# Shaping a nanobody against a DUF2249 domain

An arginine stands at the edge of our site, a long, positively charged side chain beside a helical patch of leucines, methionine and alanine. The target is a DUF2249 domain-containing protein from Dokdonella sp., and the binder is a nanobody. Every structure and outcome here comes from a prediction model, and real binding may differ.

The target sequence: MIAVVMRDPAHAVSTPCEADEIDLRNLLAPEPLMRTLGLARQLPQGGGFTVLTPRWPHPLLAALTELGLRHHGQLLADGSARIRIERPLATFLPG

The starting nanobody: EVQLVESGGGLVQAGGSLRLSCVASGIISELDFAAWYRQPPGNERDWVATIFGSFKFYADSVKGRFTVSRDNAKNTLYLQMNSLEPEDTATYYCWDDDNKIWGQGTLVTVSS

Co-folded model of the target and the binder:
């Protein structure tokens, strides 16, 4: 649901969550695709971000899966999508 | 110094075909995340196609007619353009997302 959790201003200033929420809904193709792929490809292990895209991005999600990225999407009421994208922590070498 | 060089542009009649090439000059690049854009005369630059690893993405206006591909041994990105229409007239640019550089462009003119 759209209940907004207001972030503590001091916490919001000190956290990278602002960088994790990237609104691409006002951009024309290919910008949502190109920007998301660029960020996703360089995502460090354990890192993540959230994008909002103009619509459900079927081809993008296939590419994210091939990159080994975890993704979780929500279809929004206006047909746009909110996609959380994360690079899992690497499996540690046994030993 | 470091740049992308497009070639293969020219004058062609509607219904014809052209193959554009983009060679990375003076850099080491696999062109693994790269794209073609075009700028029609007097208009804004439009996206044409993107290659990302094994994935290829196309603008609706060219889907089915254009094919993007890559030859890693030659460090070259290609755009095969078939069934050309006058609306495809534009300067075509290569973009390398890994290095954040544009090519200089190659002009394609499609006559009716």
């Amino acid at each position: 649901m759209i209940a907004v959790v207001m972030r503590d201003p001091a916490h919001a200033v000190s956290t990278p969550c602002e960088a994790d929420e990237i609104d691409l809904r006002n951009l024309l193709a290919p910008e949502p695709l190109m920007r998301t792929l660029g960020l996703a490809r360089q995502l460090p292990q354990g890192g993540g971000f959230t994008v909002l895209t103009p619509r459900w991005p079927h081809p993008l999600l296939a590419a994210l899966t091939e990159l080994g990225l975890r993704h979780h999407g929500q279809l929004l009421a206006d047909g746009s999508a909110r996609i959380r994208i994360e690079r899992p922590l690497a499996t540690f070498l046994p030993g | 110094e470091v740049q992308l060089v497009e070639s293969g542009g020219g004058l062609v009649q509607a219904g014809g075909s052209l193959r554009l090439s983009c060679v990375a000059s003076g850099i080491i690049s696999e062109l693994d995340f790269a794209a073609w854009y075009r700028q029609p005369p007097g208009n804004e630059r439009d996206w044409v196609a993107t290659i990302f690893g094994s994935f290829k993405f196309y603008a609706d206006s060219v889907k089915g007619r254009f094919t993007v591909s890559r030859d890693n041994a030659k460090n070259t990105l290609y755009l095969q353009m078939n069934s050309l229409e006058p609306e495809d007239t534009a300067t075509y640019y290569c973009w390398d997302d890994d290095n954040k550089i544009w090519g200089q462009g190659t002009l394609v003119t499609v006559s009716s």

We number sequentially along each chain, without an antibody numbering scheme. That arginine is target R41, and it begins in salt bridges with binder D32 and D98. Binder F33, F52, F55 and F57 cover the neighboring surface, while framework residues Y37 and W47 lie against target P30. Each step modifies the incumbent, our best design so far, and is compared with it.

## F55Y/F57L

We begin in CDR2, where binder F55 touches target A62, A63 and E66, and F57 rests on L33, L37 and P59. The double mutant ranks worse. Y55 loses E66, L57 keeps only L33, and binder D32 loses its salt bridge. Reduced coverage may be responsible, though we cannot separate the mutations.

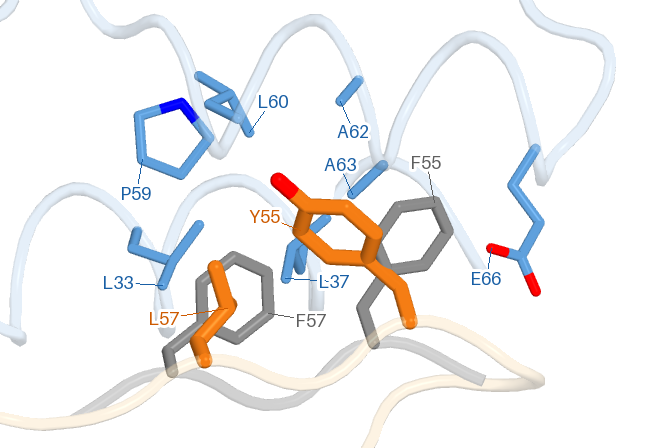
F55Y/F57L near target L33, L37, A63 and E66, with old side chains gray, new ones orange and target residues blue. Throughout, dashed lines are the polar contacts of just the one model drawn; the text follows the consensus of the predictions, so the two can differ.

## F33Y

In CDR1, binder F33 lies against target M34, L37 and R41. With a hydroxyl added, the design scores far below the incumbent. The model cannot place it reliably; perhaps the polar tip fits poorly here.

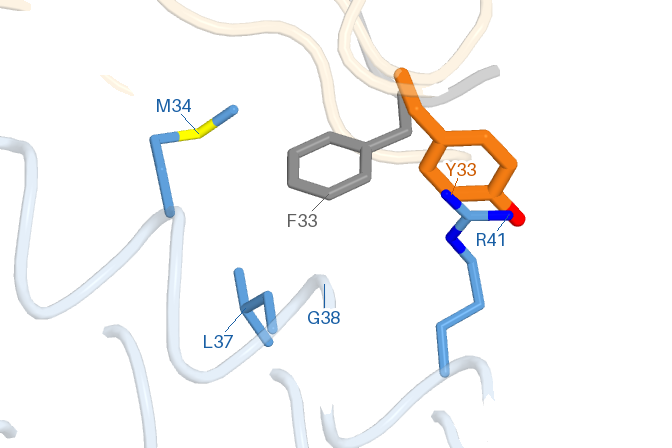
F33Y beside target M34, L37 and R41.

## A35P/D97S

Binder A35, in CDR1, grazes target M34, while D97, in CDR3, brushes M34 and G38. The pair is predicted to be very harmful. No dependable pose emerges. Such light contacts explain little, although proline might distort the backbone.

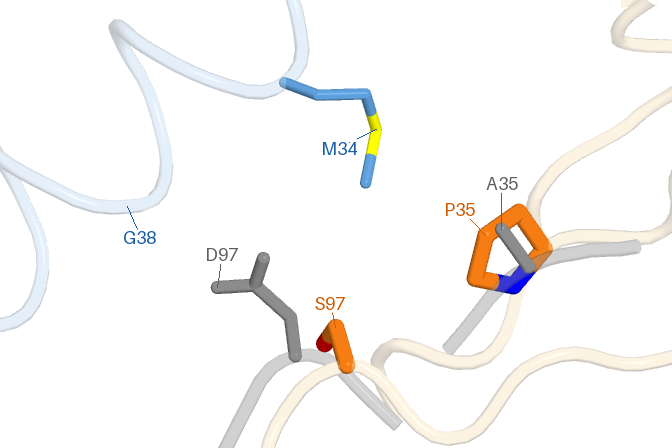
A35P/D97S near target M34 and G38.

## F57P

Now proline replaces the binder ring spanning target L33, L37 and P59. The modelled interface deteriorates sharply. P57 only skims L33, probably lacking the reach to cover this hydrophobic surface.

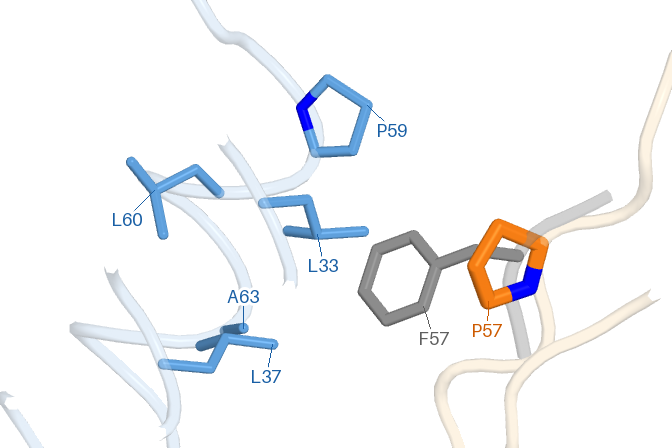
F57P facing target L33, L37 and P59.

## F52N/S54A

Both positions lie in CDR2: binder F52 contacts target L37, R41, A63 and L67, while S54 has no stable partner. This variant ranks far worse. N52 keeps L37 and hydrogen-bonds to R41, and A54 remains unengaged. One hydrogen bond seems poor compensation for the lost packing, though F52N is not tested alone.

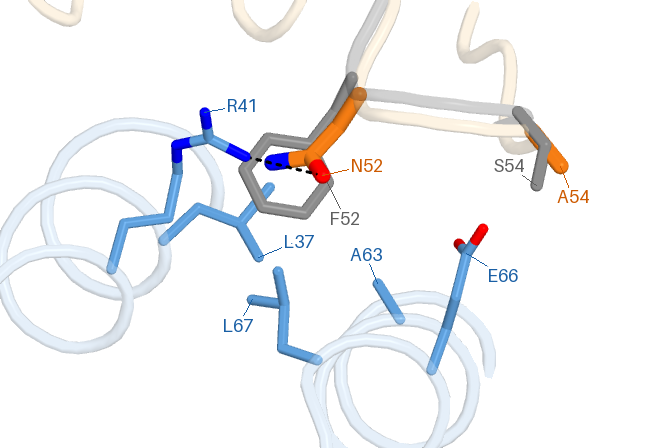
F52N/S54A near target L37, R41, A63 and L67.

## F57I

What about isoleucine for the binder ring on target L33, L37 and P59? It scores below the incumbent. I57 holds only L33, suggesting that hydrophobicity is insufficient without the ring's breadth.

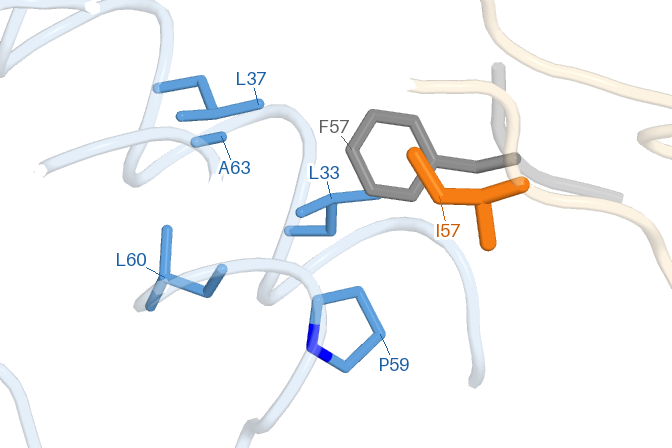
F57I opposite target L33, L37 and P59.

## F33H

Histidine puts a smaller, more polar ring where binder F33 meets target M34, L37 and R41. The design ranks worse. H33 makes no lasting contact, and the D32 salt bridge disappears, as do W47's contact with target L33 and F52's with L67. Phenylalanine may help seat the surrounding interface.

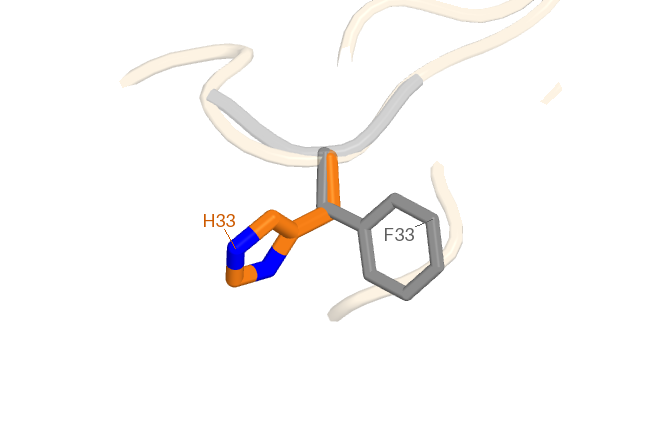
F33H, with the old binder laid onto the new pose and no target residue near enough to draw.

## F55L

Next, leucine replaces binder F55, which sits over target A62, A63 and E66. The modelled interface improves, and F55L joins the incumbent. L55 retains A63 and E66 but gives up A62. Contacts alone don't explain the gain; a smaller side chain may simply settle better against this helix.

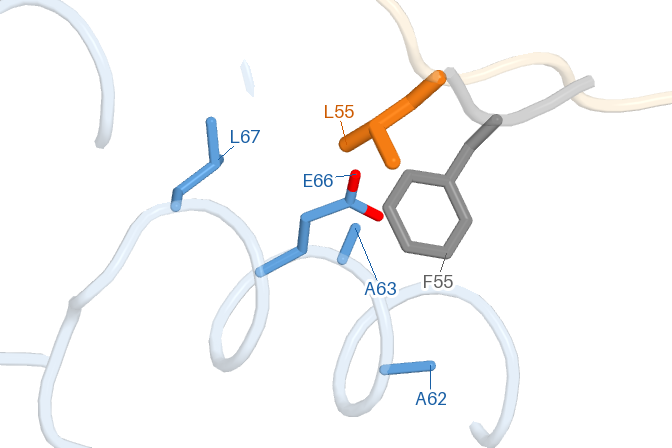
F55L beside target A62, A63, E66 and L67.

## D32E/F57W

Binder D32, in CDR1, pairs with target R41, and F57 now covers L33, L37, P59 and A63. Enlarging both is predicted to be harmful. E32 hardly reaches R41 and W57 loses L37. Either loss could outweigh the additions elsewhere: binder F52 gains target A63, and S54 hydrogen-bonds to E66.

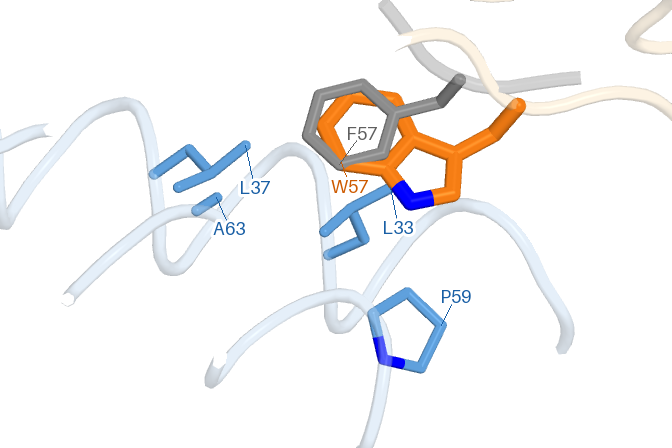
F57W among target L33, L37, P59 and A63.

## F57L

Here leucine alone replaces binder F57, the partner of target L33, L37, P59 and A63. The result scores far below the incumbent. Only the L33 contact survives, again suggesting that a branched chain cannot span what the flat ring does.

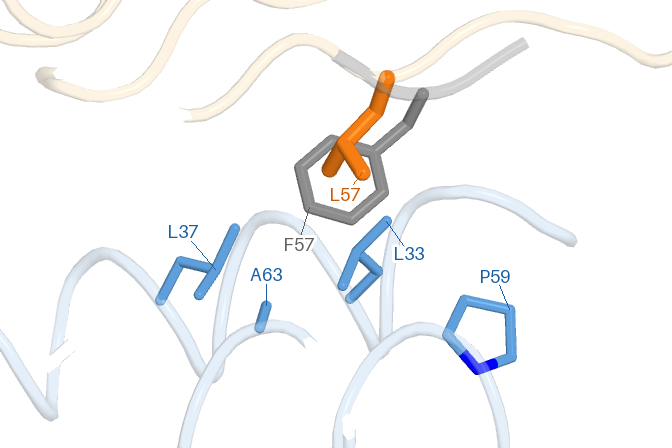
F57L facing target L33, L37, P59 and A63.

## F33V

Valine offers a small nonpolar substitute for binder F33 against target M34, L37 and R41. It ranks worse. V33 touches just M34, and the pose shifts, bringing binder W47 onto target A29. Size apparently matters here along with polarity.

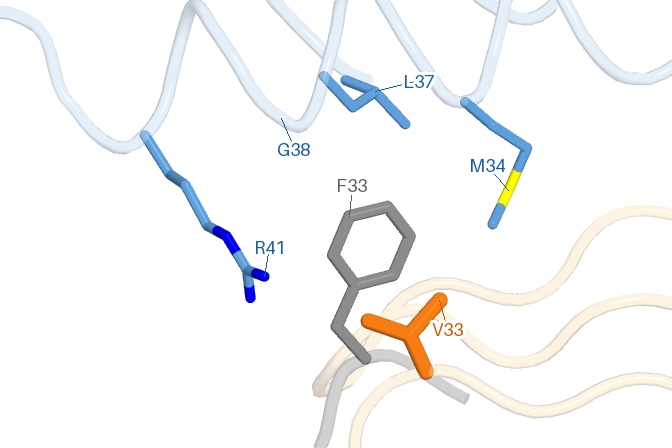
F33V near target M34, L37 and R41.

## F33N

Asparagine brings an amide to binder F33's place by target M34, L37 and R41. The prediction is that this is very harmful. The complex has no trustworthy pose, plausibly because a small polar group supplies little hydrophobic packing.

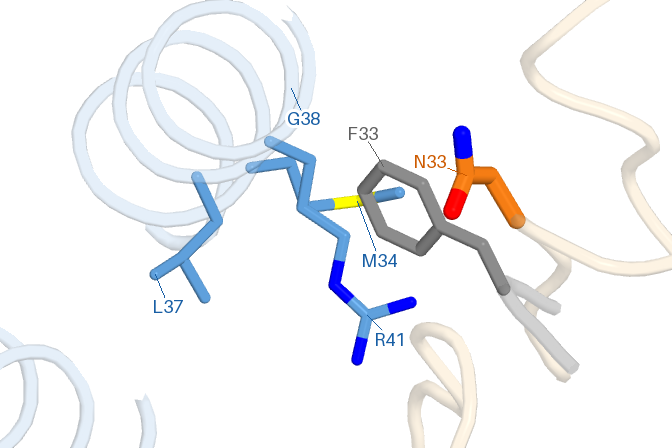
F33N alongside target M34, L37 and R41.

## F33Y/D98E

Binder F33 touches target M34, L37 and R41, while D98, in CDR3, forms a salt bridge with that arginine. The modelled interface deteriorates badly. The pose moves, Y33 keeps only R41, E98 scarcely touches it, and D32's bridge breaks too. Since F33Y alone was very harmful earlier, we cannot judge D98E separately.

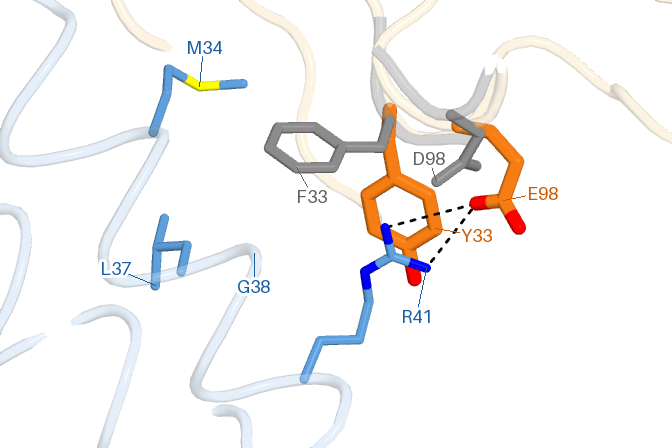
F33Y/D98E around target M34, L37 and R41.

## F52G/W95Y

Binder F52 currently lies on target L37, R41 and L67, and W95, in CDR3, just brushes M34. Together these mutations rank far worse. The model finds no convincing placement. Removing F52's whole side chain is a likely cause, but W95Y may contribute.

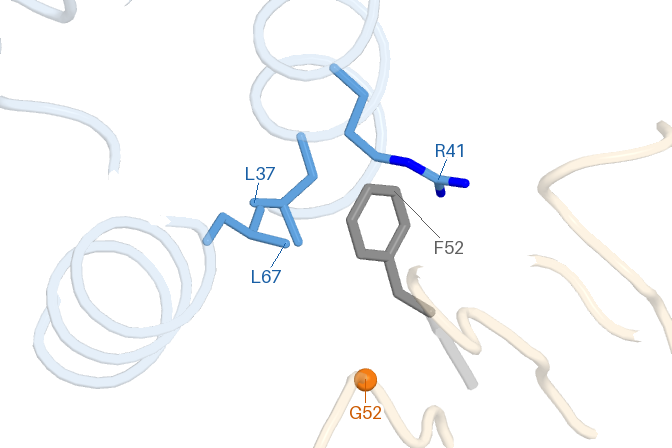
F52G by target L37, R41 and L67.

## D97R

We reverse the charge of binder D97, which makes only glancing contact with target M34. This scores above the incumbent and is carried forward. R97 forms a salt bridge with target E31 and lies along M34. Those gains seem to outweigh its closeness to the positive target R35 and binder F57's loss of P59.

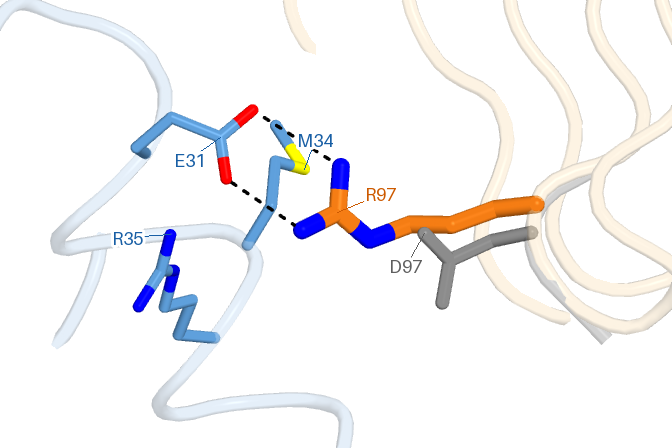
D97R with target E31, M34 and R35.

## F57K

Binder F57, now against target L33, M34, L37 and A63, becomes lysine. The design ranks far worse. Its pose is uncertain, and the likely difficulty is putting a charge on a nonpolar patch.

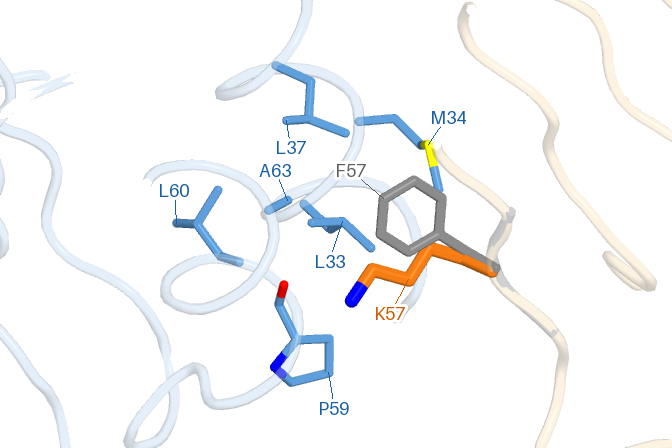
F57K near target L33, M34, L37 and A63, with the variant laid onto the earlier design's pose.

## F57Y/R97K

Binder F57 covers target L33, M34, L37 and A63, while R97 pairs with E31 and lies on M34, near R35. These two conservative swaps score far below the incumbent. Y57 touches only L33 and P59, and K97 keeps M34 without the salt bridge, although binder F33 gains L37. Either the altered packing or the missing bridge could be responsible.

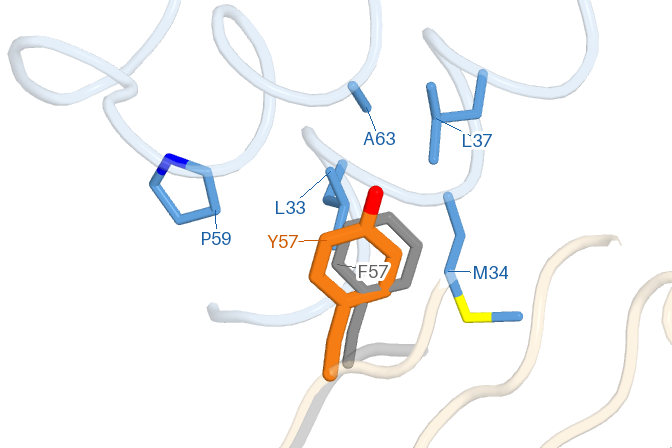
F57Y opposite target L33, M34, L37 and P59.

## T50V/G53E

In CDR2, binder T50 rests on target M34, and G53 has no persistent contact. The modelled interface improves, so we keep both mutations. V50 touches P30 as well as M34, and E53 lightly meets R41 and L67. Binder W47 also picks up target A29, and F57 regains P59. Trading a hydroxyl for a methyl plausibly suits this nonpolar spot, but neither mutation is isolated.

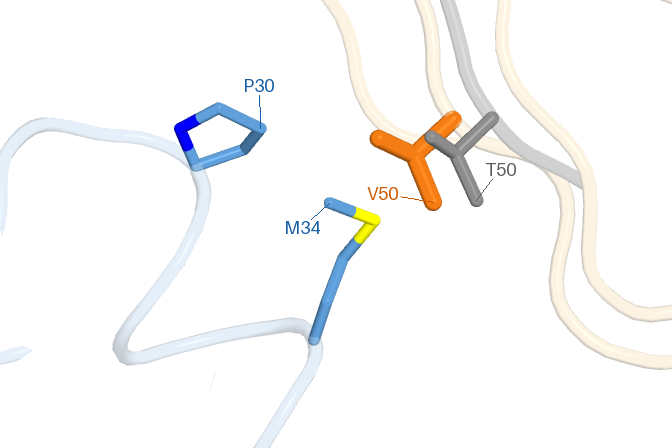
T50V against target P30 and M34.

## The resulting design

The best design carries T50V, G53E, F55L and D97R. It ranks far better than the start, and its interface is predicted with confidence.

Its sequence: EVQLVESGGGLVQAGGSLRLSCVASGIISELDFAAWYRQPPGNERDWVAVIFESLKFYADSVKGRFTVSRDNAKNTLYLQMNSLEPEDTATYYCWDRDNKIWGQGTLVTVSS

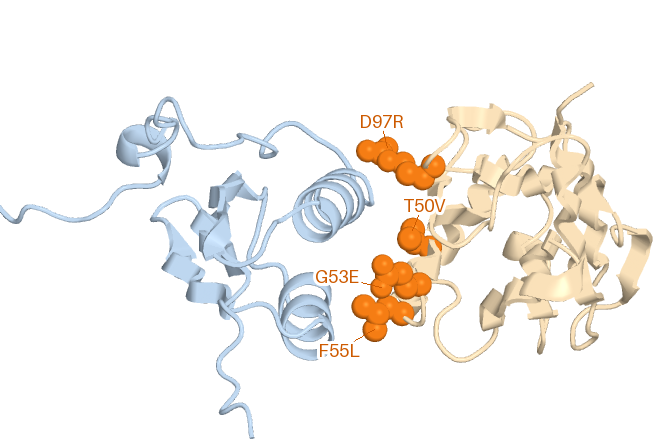
The final complex, target pale blue and binder pale orange, with side chains that differ from the start as orange spheres.

## What this target wants

The predictions favor a hydrophobic center, with phenylalanine at binder 57 over target L33, L37, P59 and A63, and at binder 33, which ends up on M34. Every replacement tried at either position ranks worse. Phenylalanine also appears to suit binder 52, against L37, R41 and L67, though that evidence comes from double mutants.

Around this center, the model prefers leucine at binder 55, against target A63, E66 and L67. It accepts valine at 50, introduced together with glutamate at 53. The untested framework residues Y37 and W47 cover the target loop at A29 and P30.

At the edges, the favored design matches charges: binder R97 with target E31, and binder D98 with target R41. Variants containing K97, E98 or E32 lack the corresponding salt bridge, though each carries a second mutation. Above all, the predictions argue against shrinking the central phenylalanines or giving them polar or charged groups.